# Fitting a nanobody to a Pedobacter helix-turn-helix protein

How does a binder grip a surface crowded with acids, histidines and amides? Such groups give up their water at a cost, which well-placed partners must repay. That is the problem posed by this site on an HTH cro/C1-type domain-containing protein from Pedobacter. All structures and outcomes here are computed, not measured.

Target, possibly one domain of the protein: MSKNKILTELSPEEIANAYVLPTSLTNDEQKSANQELASARSKRRNEMSDGKRLYNSLMLLKARLEDYVNSSIYKADFTFGYFLQEYLQLQNKKQKEFAKEINVNASVLNQYIHEHRVPNENIFIRFEIHSGEHIKAVDLLRLVDKEKEYQISHDLDLRKREAQNVSKKLEFAF

Starting nanobody: DVQLQESGGGLVQAGGSLRLSCAASGSISSFSTVGWWRQAPGKEREFVARIGPGRSPFLADSVKGRFTISIDSAENTLALQMNRLKPEDTAVYYCFARRLGSYWGQGTQVTVSS

Computed backbone of the complex, before any changes:
């Protein structure tokens, strides 16, 4: 009963490695084979767990981006640089490594992250492709455009300067 | 169209302090990002710190705990307080600002002697 219960609860490989070869293995050889099988199973479980954790983190970042760009709210901290840095952190990836992977100068990528530059559509498309089509280039465009919309609405110096170029306002007399 | 003017650079002994200021020709609170980069001889410009209106400061790891960045809205200036200075902090420090466009200051020299 105990042996049959163990055999039915184990995978075919475990059965083959543990007890199915009774005439060819010593006790030490069987222990070594069992240790090798257990190590292989633990390694596979860890790899699947890491892959699932990465996918879940990417989906959370995707959702944060989508929720933000579809909202009417402006958050000054939600820059392209912020989302790019979050994307690298969820992968434990260094800037130089990512710069190579998307064929961008590392100094330029650093300027995107630290908000000196804002990229164009070519970088948005490379980001989308790199993410496995999960982070959408159009959402990255919308992200950058939310900042532009905010600046147009709130840059009083620009508004003053451009007002000097407008000699007449449309007026209505109803 | 935006002019940025740094001040407060100079020579200081290791362990000393300096305070850099950056004055802007427009309202400094109109920028989404303002901050500091630095360039040592023979090296590329490197990020030091950034801030924006209503935003928390963000500092490079190499200066965290030693440098503080702030906006003085009343004076319309950006400041960088640099404490416990090291010889490796020797560089030209550039003020930068970004809104629709990006702008650099002319730079101010900071030299830290050992």
């Amino acid at each position: 009963m105990s042996k049959n219960k163990i055999l039915t609860e184990l995978s075919p490989e475990e059965i083959a490695n543990a007890y199915v070869l009774p005439t060819s293995l010593t006790n030490d050889e069987q222990k070594s084979a069992n240790q090798e099988l257990a190590s292989a199973r633990s390694k596979r479980r860890n790899e699947m767990s890491d892959g699932k954790r990465l996918y879940n983190s990417l989906m959370l970042l995707k959702a944060r981006l989508e929720d933000y760009v579809n909202s009417s709210i402006y958050k000054a901290d939600f820059t392209f640089g912020y989302f790019l840095q979050e994307y690298l952190q969820l992968q434990n990836k260094k800037q130089k490594e990512f710069a190579k992977e998307i064929n961008v100068n590392a100094s330029v990528l650093n300027q995107y992250i630290h908000e000196h530059r804002v990229p164009n559509e070519n970088i948005f498309i490379r980001f989308e492709i790199h993410s496995g089509e999960h982070i959408k280039a159009v959402d990255l465009l919308r992200l950058v455009d939310k900042e532009k919309e905010y600046q147009i609405s709130h840059d009083l110096d620009l508004r003053k300067r451009e007002a000097q170029n407008v000699s007449k306002k449309l007026e209505f007399a109803f | 169209d935006v002019q940025l003017q740094e001040s407060g650079g100079g020579l200081v002994q290791a362990g000393g302090s300096l305070r850099l200021s950056c004055a802007a020709s427009g309202s400094i609170s109109s920028f989404s990002t303002v901050g500091w980069w630095r360039q040592a001889p023979g090296k590329e410009r490197e990020f030091v710190a950034r801030i924006g209106p209503g935003r928390s400061p963000f500092l490079a790891d190499s200066v965290k705990g030693r440098f503080t960045i702030s906006i003085d809205s009343a004076e319309n200036t950006l400041a960088l307080q640099m404490n416990r200075l090291k010889p490796e902090d020797t560089a030209v420090y550039y003020c930068f600002a970004r809104r629709l466009g990006s702008y650099w200051g002319q730079g101010t020299q900071v030299t830290v002697s050992s």

Numbering runs sequentially along each chain, not by an antibody scheme. Every mutation is in the nanobody, and each mutant is built on and compared with the best design so far, initially the starting sequence.

Mutant 1. Thr33→Arg/Arg55→Tyr replaces a hydrogen-bond partner of target Glu115 and an arginine that salt-bridges target Asp77 and Glu115. It ranks far worse, with no reliable binding arrangement. Tyrosine cannot replace those salt bridges, though either mutation could be responsible.

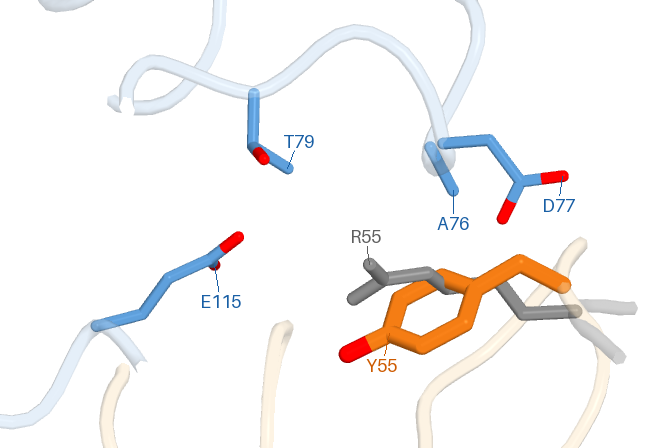
Arg55→Tyr near target Ala76, Asp77 and Glu115, with the old side chain gray, the new one orange and target residues blue. In every panel, a dashed line is a polar contact in that particular model; only those that persist from model to model count as bonds in the text.

Mutant 2. Arg50→Leu/Arg99→Gly removes one arginine contacting target His114 and Glu115 and another paired with target Asp155. Predicted affinity is much lower. The nanobody docks differently, with Leu50 against target Ile15 and Tyr19 and Gly99 making no lasting contact. Lost charge pairing may explain the move.

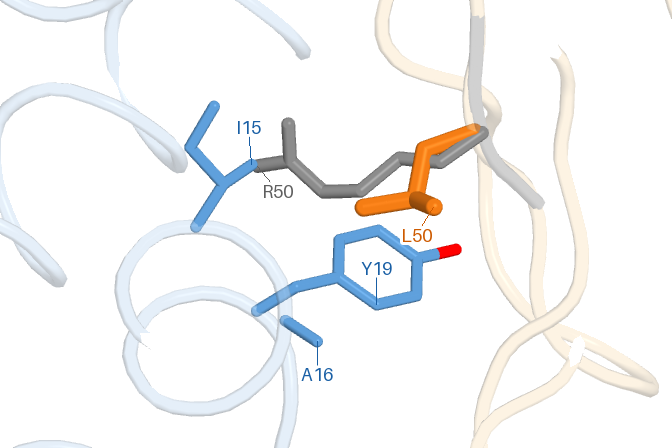
Arg50→Leu near target Ile15 and Tyr19, with the earlier binder superimposed on the mutant's pose.

Mutant 3. Ser32→Asn/Thr33→Val/Arg98→Trp changes residues that hydrogen-bond to target Glu147, Glu115 and the Glu115 backbone, respectively. Arg98 also salt-bridges Glu147. The predicted effect is strongly negative, and no convincing complex emerges. Valine and tryptophan probably leave the glutamates short of partners.

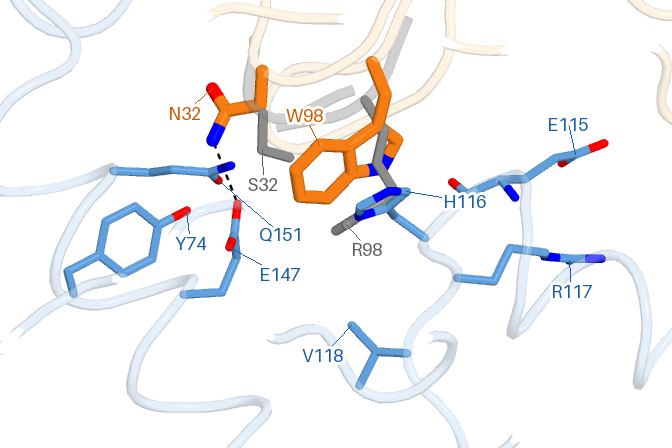
Arg98→Trp and Ser32→Asn near target Glu115, His116 and Glu147.

Mutant 4. Ser32→Arg/Arg50→Ser/Phe58→Leu alters a contact with target Glu147 and two residues resting on target His114. It is predicted to be very damaging, leaving the docking uncertain. Serine is probably too short to take over Arg50's contacts.

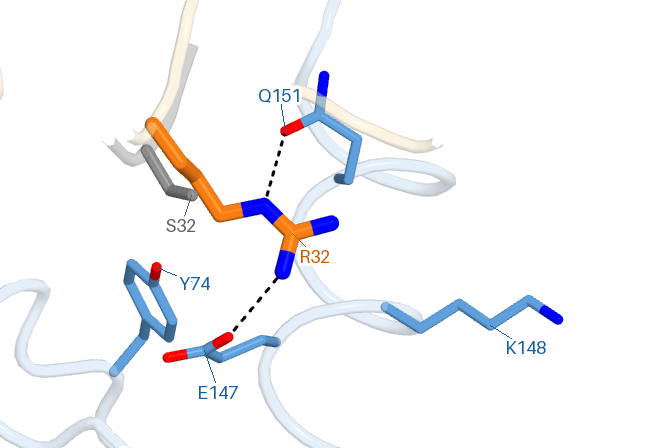
Ser32→Arg near target Tyr74 and Glu147.

Mutant 5. Arg98→Ser/Leu100→Ile changes the arginine spanning target Glu115, His116 and Glu147, and a leucine lying against target Lys148 and Gln151. This ranks far worse and finds no dependable orientation. Losing arginine is the bigger chemical change, hence the likelier cause.

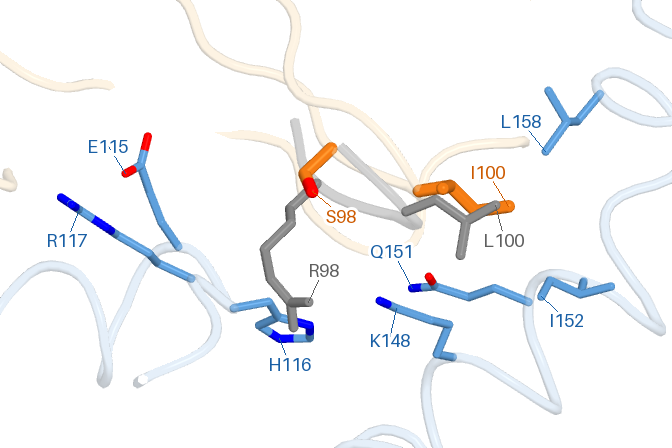
Arg98→Ser and Leu100→Ile near target Glu115, His116, Lys148 and Gln151.

Mutant 6. Ser30→Asn/Ser32→Asn lengthens two CDR1 side chains, the first grazing target Gln151, Asp155 and Asp157, the second hydrogen-bonded to target Glu147. Predicted affinity is higher, making this the best design so far. Asn30 hydrogen-bonds to both aspartates, and Asn32 to Glu147 and target Tyr74, although Arg50 loses its hydrogen bond to target His114. The amides likely reach further than serine can. Asn32 alone therefore seems unlikely to explain mutant 3.

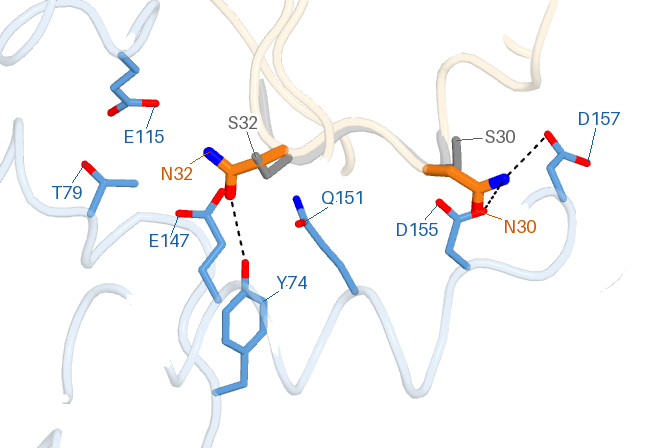
Ser32→Asn and Ser30→Asn near target Tyr74, Glu147, Asp155 and Asp157.

Mutant 7. Thr33→Asp/Ser102→Thr modifies hydrogen-bond partners of target Glu115 and the target His116 backbone. The pair is predicted to destabilize the complex severely, and the binding geometry becomes unclear. Asp33 would plausibly repel Glu115.

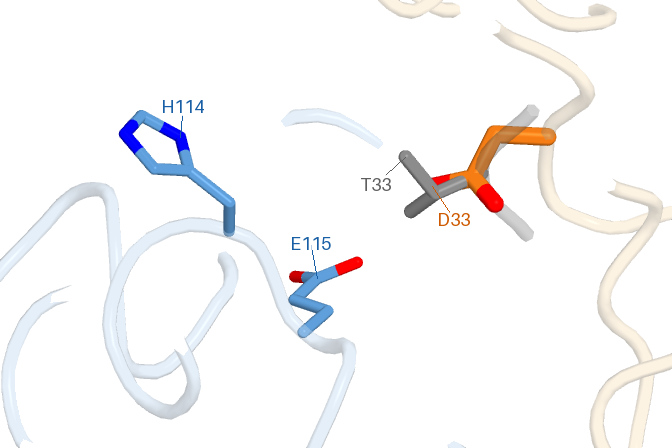
Thr33→Asp near target His114 and Glu115.

Mutant 8. Gly26→Ser/Thr33→Phe changes a glycine skimming target Asp157 and the threonine bonded to target Glu115. The mutant ranks much worse, without a trustworthy placement. Phenylalanine lacks threonine's hydroxyl and may crowd the glutamate.

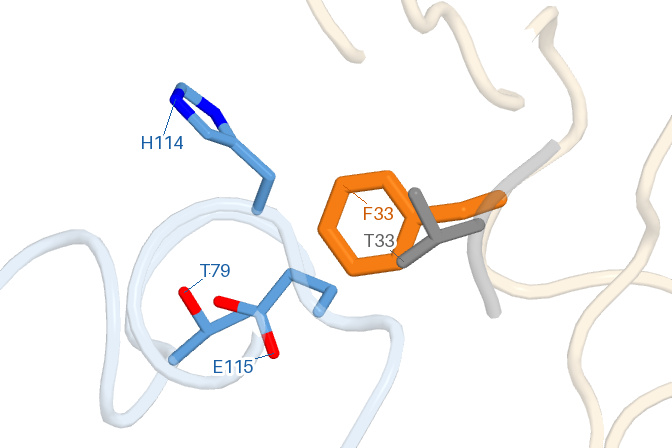
Thr33→Phe near target Thr79, His114 and Glu115.

Mutant 9. Asn32→Asp/Arg99→Lys swaps the amide bonded to target Tyr74 and Glu147 and the arginine paired with target Asp155. Predicted affinity is far lower, and no clear arrangement appears. Lysine preserves the charge, so suspicion falls on placing an acid beside Glu147.

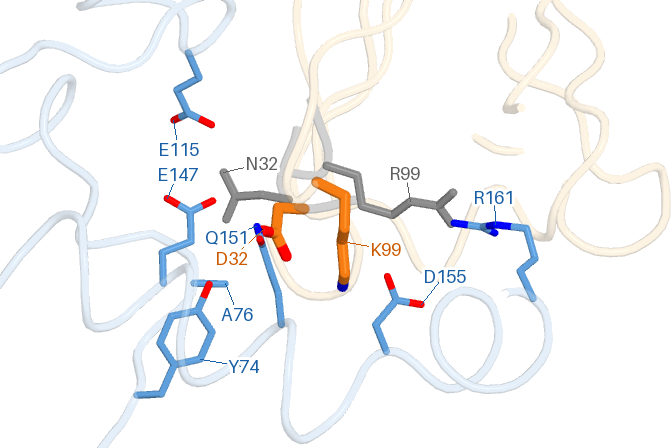
Asn32→Asp and Arg99→Lys near target Tyr74, Glu147 and Asp155.

Mutant 10. Thr33→Arg/Arg99→Phe replaces partners of target Glu115 and Asp155. The predicted effect is sharply negative, with the docking unresolved. Arginine complements Glu115's charge, but position 33 may need threonine's compact shape as well as its hydroxyl.

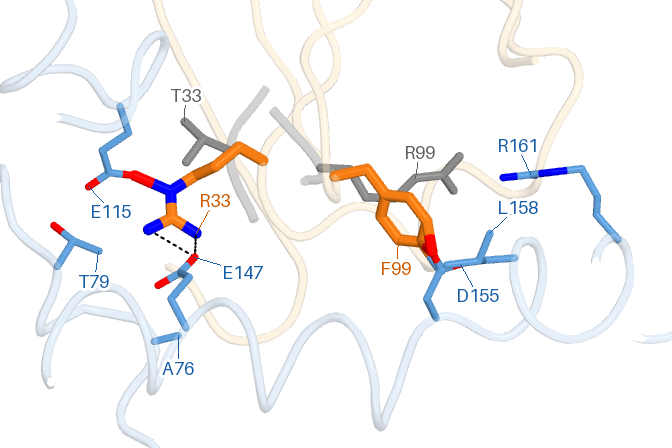
Arg99→Phe and Thr33→Arg near target Glu115, Asp155 and Arg161.

Mutant 11. Arg50→Tyr/Tyr103→His changes the arginine that lies on target His114 and salt-bridges Glu115, plus a tyrosine brushing target His116. It ranks far worse and yields no credible complex. Like leucine and serine, tyrosine removes the charge at position 50, a likely common cause.

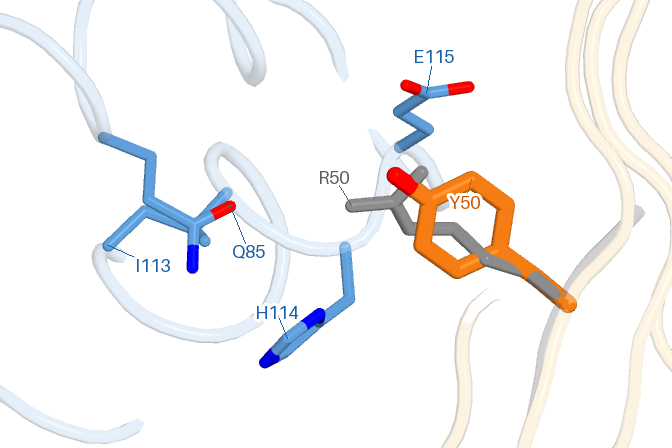
Arg50→Tyr near target His114 and Glu115, with the mutant superimposed on the earlier design's pose.

Mutant 12. Gly26→Val/Phe58→Lys/Phe96→Thr alters the glycine near target Asp157, a ring against target Gln85 and His114, and another against target His116. The combination is predicted to be advantageous and becomes the best design so far. Lys58 hydrogen-bonds to His114, which Arg50 no longer packs against. Thr96 keeps the His116 contact, joined by the nanobody's Trp37, while Val26 only skims Asp157. Smaller or more polar groups may suit these histidines, but the credit cannot be divided.

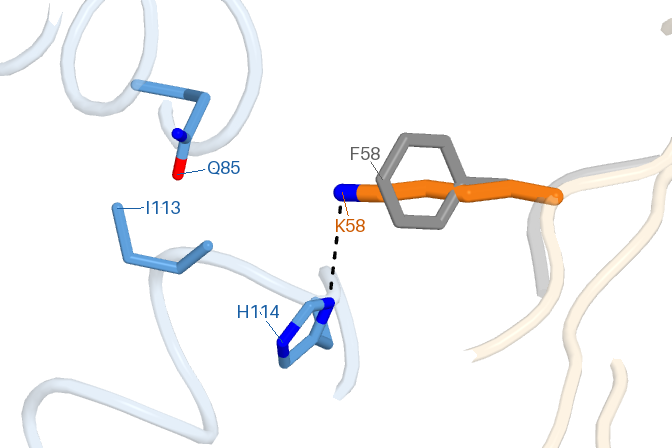
Phe58→Lys near target Gln85, Ile113 and His114.

Mutant 13. Asn30→Thr/Tyr103→Leu changes the amide bonded to target Asp155 and Asp157 and the tyrosine at the edge of target His116. Predicted affinity is essentially unchanged, so neither is kept. Thr30 rests against both aspartates without hydrogen bonds, suggesting that packing can substitute here. Leu103 stays peripheral.

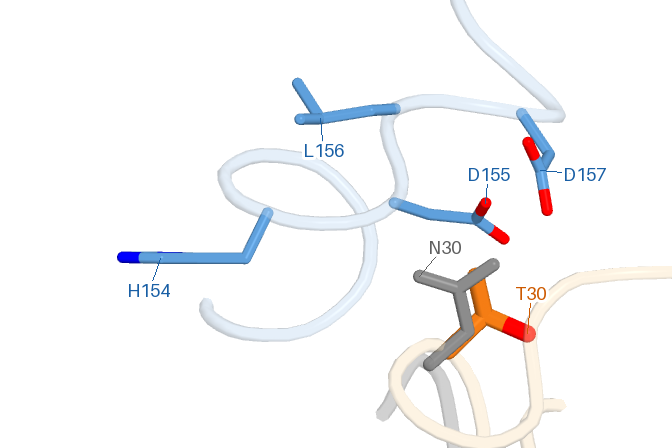
Asn30→Thr near target Asp155 and Asp157.

Mutant 14. Asn30→Arg/Ser102→Gly replaces the same amide and the serine bonded to the target His116 backbone. The pair is predicted to be tolerated, with no gain, and is not kept. Arg30 salt-bridges Asp155 but approaches target Arg161. Gly102 hardly reaches His116, and the nanobody's Ser27 loses its backbone hydrogen bond to Asp157. Gains and losses may cancel.

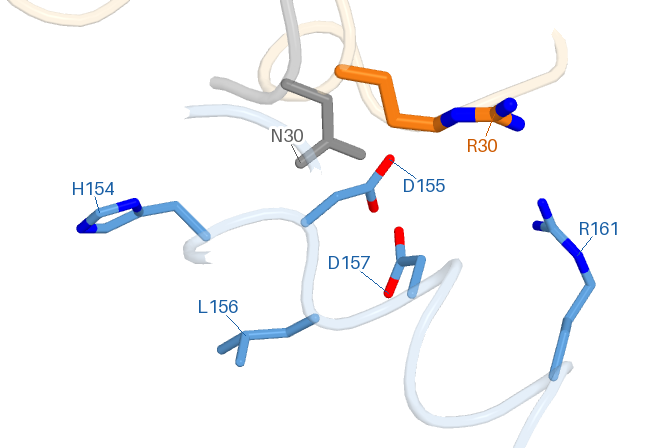
Asn30→Arg near target Asp155, Asp157 and Arg161.

Mutant 15. Lys58→Thr/Arg99→Gly removes a hydrogen bond to target His114 and an arginine contacting target Gln151 and Asp155. It ranks better and is now the best design so far. Neither new residue makes much contact, but Arg50 regains its hydrogen bond and packing with His114, and Leu100 reaches target Ile152. Trimming long side chains may let their neighbours settle. This also points to Arg50→Leu as the problem in mutant 2.

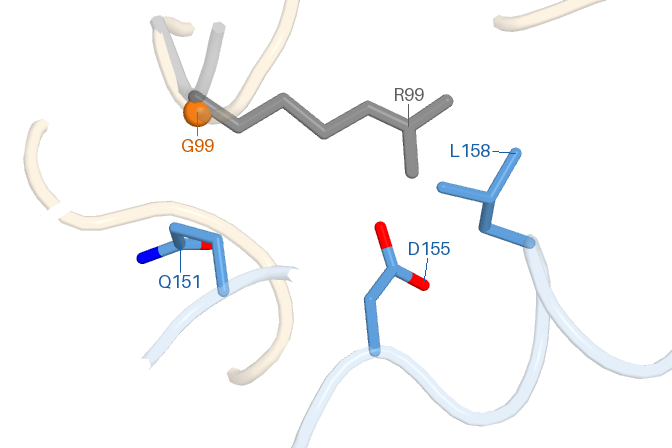
Arg99→Gly near target Gln151, Asp155 and Leu158.

Mutant 16. Asn32→Phe/Thr33→Asp/Arg98→Ala changes partners of target Tyr74, Glu115 and Glu147, with Arg98 also lying along target residues 115 to 118. The predicted damage is large, and no reliable placement remains. Removing hydrogen-bond donors and a positive charge while adding an acid probably clashes with this acidic patch.

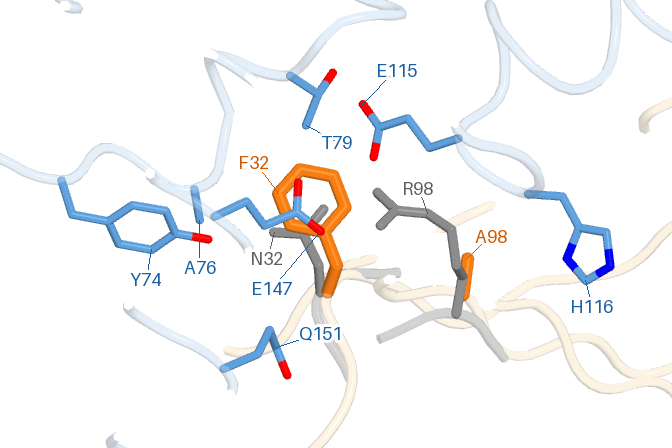
Asn32→Phe and Arg98→Ala near target Tyr74, Glu115 and Glu147, with the mutant superimposed on the earlier design's pose.

Mutant 17. Ser27→Asn/Phe31→Tyr changes a residue whose backbone bonds to target Asp157 and a ring grazing target Gln151. It ranks about the same and is not carried forward. Both contacts persist, though Val26 and Arg98 lose some packing. A backbone bond presumably depends little on the side chain.

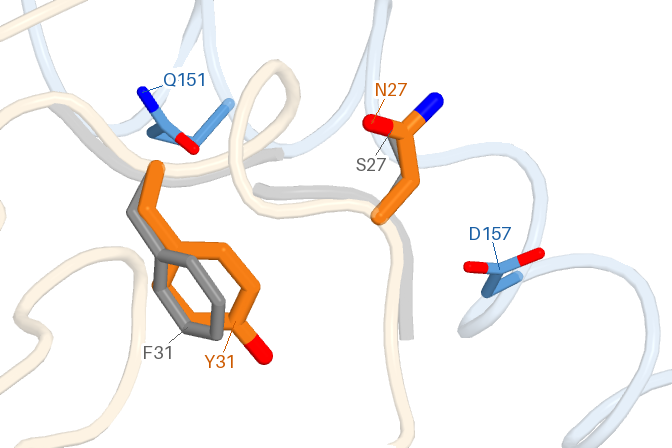
Ser27→Asn and Phe31→Tyr near target Gln151 and Asp157.

Mutant 18. Asn32→Arg/Arg55→Asn/Ser102→His replaces the partner of target Tyr74, the arginine bridging target Asp77 and Glu115, and a serine now just brushing target His116. Predicted affinity is much lower. Arg32 salt-bridges Glu115 and Glu147, and His102 packs on His116 and target Arg117, but Asn55 loses contact and Arg98 packs less extensively. The new salt bridges apparently cannot make up for these losses.

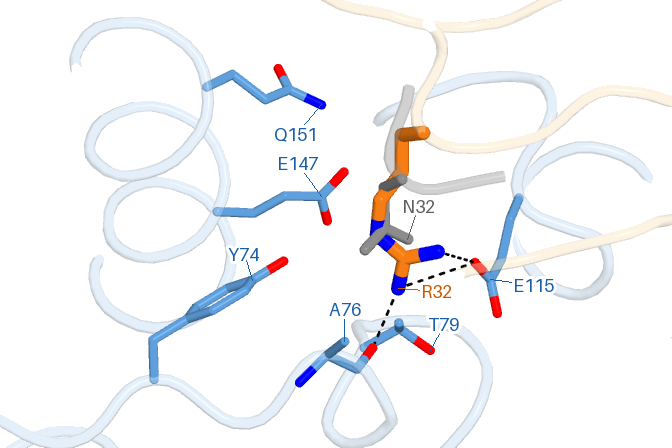
Asn32→Arg near target Ala76, Glu115 and Glu147.

The best design overall is mutant 15, which carries Gly26→Val/Ser30→Asn/Ser32→Asn/Phe58→Thr/Phe96→Thr/Arg99→Gly. It ranks far better than the start, and its interface is predicted with confidence.

Final nanobody: DVQLQESGGGLVQAGGSLRLSCAASVSISNFNTVGWWRQAPGKEREFVARIGPGRSPTLADSVKGRFTISIDSAENTLALQMNRLKPEDTAVYYCTARGLGSYWGQGTQVTVSS

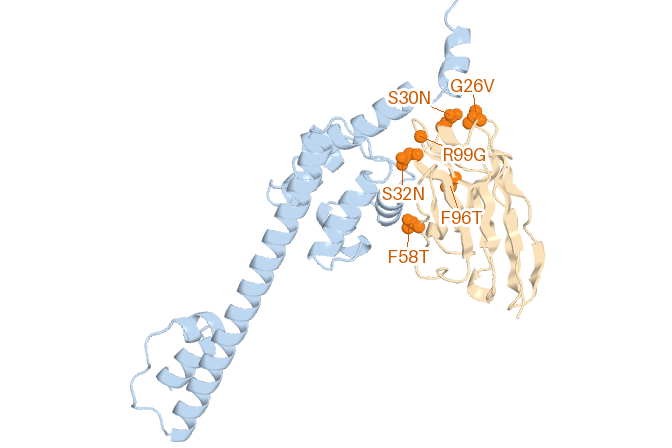
The final complex, with the target pale blue, the nanobody pale orange and side chains that differ from the start as orange spheres.

## What the target wants

The predictions favor positive charge and hydrogen-bond donors around target Asp77, Glu115 and Glu147, supplied by the nanobody's Arg50, Arg55, Arg98 and compact Thr33. Every mutant altering one of these four ranks far worse, although none changes it alone.

In CDR1, they favor a neutral amide at position 32, between target Tyr74 and Glu147. Position 30, facing target Asp155 and Asp157, accepts asparagine, threonine or arginine. The nanobody's framework aromatics Trp37, Phe47 and Trp104, never varied here, cover target His114 and His116, while its Leu100 lies against target Lys148, Gln151 and Ile152. Small residues suffice at nanobody positions 58, 96 and 99.

The predictions argue against acids or bulky side chains at positions 32 and 33, and against giving up the three central arginines. They do not reward every salt bridge, since the best design does without the one to target Asp155.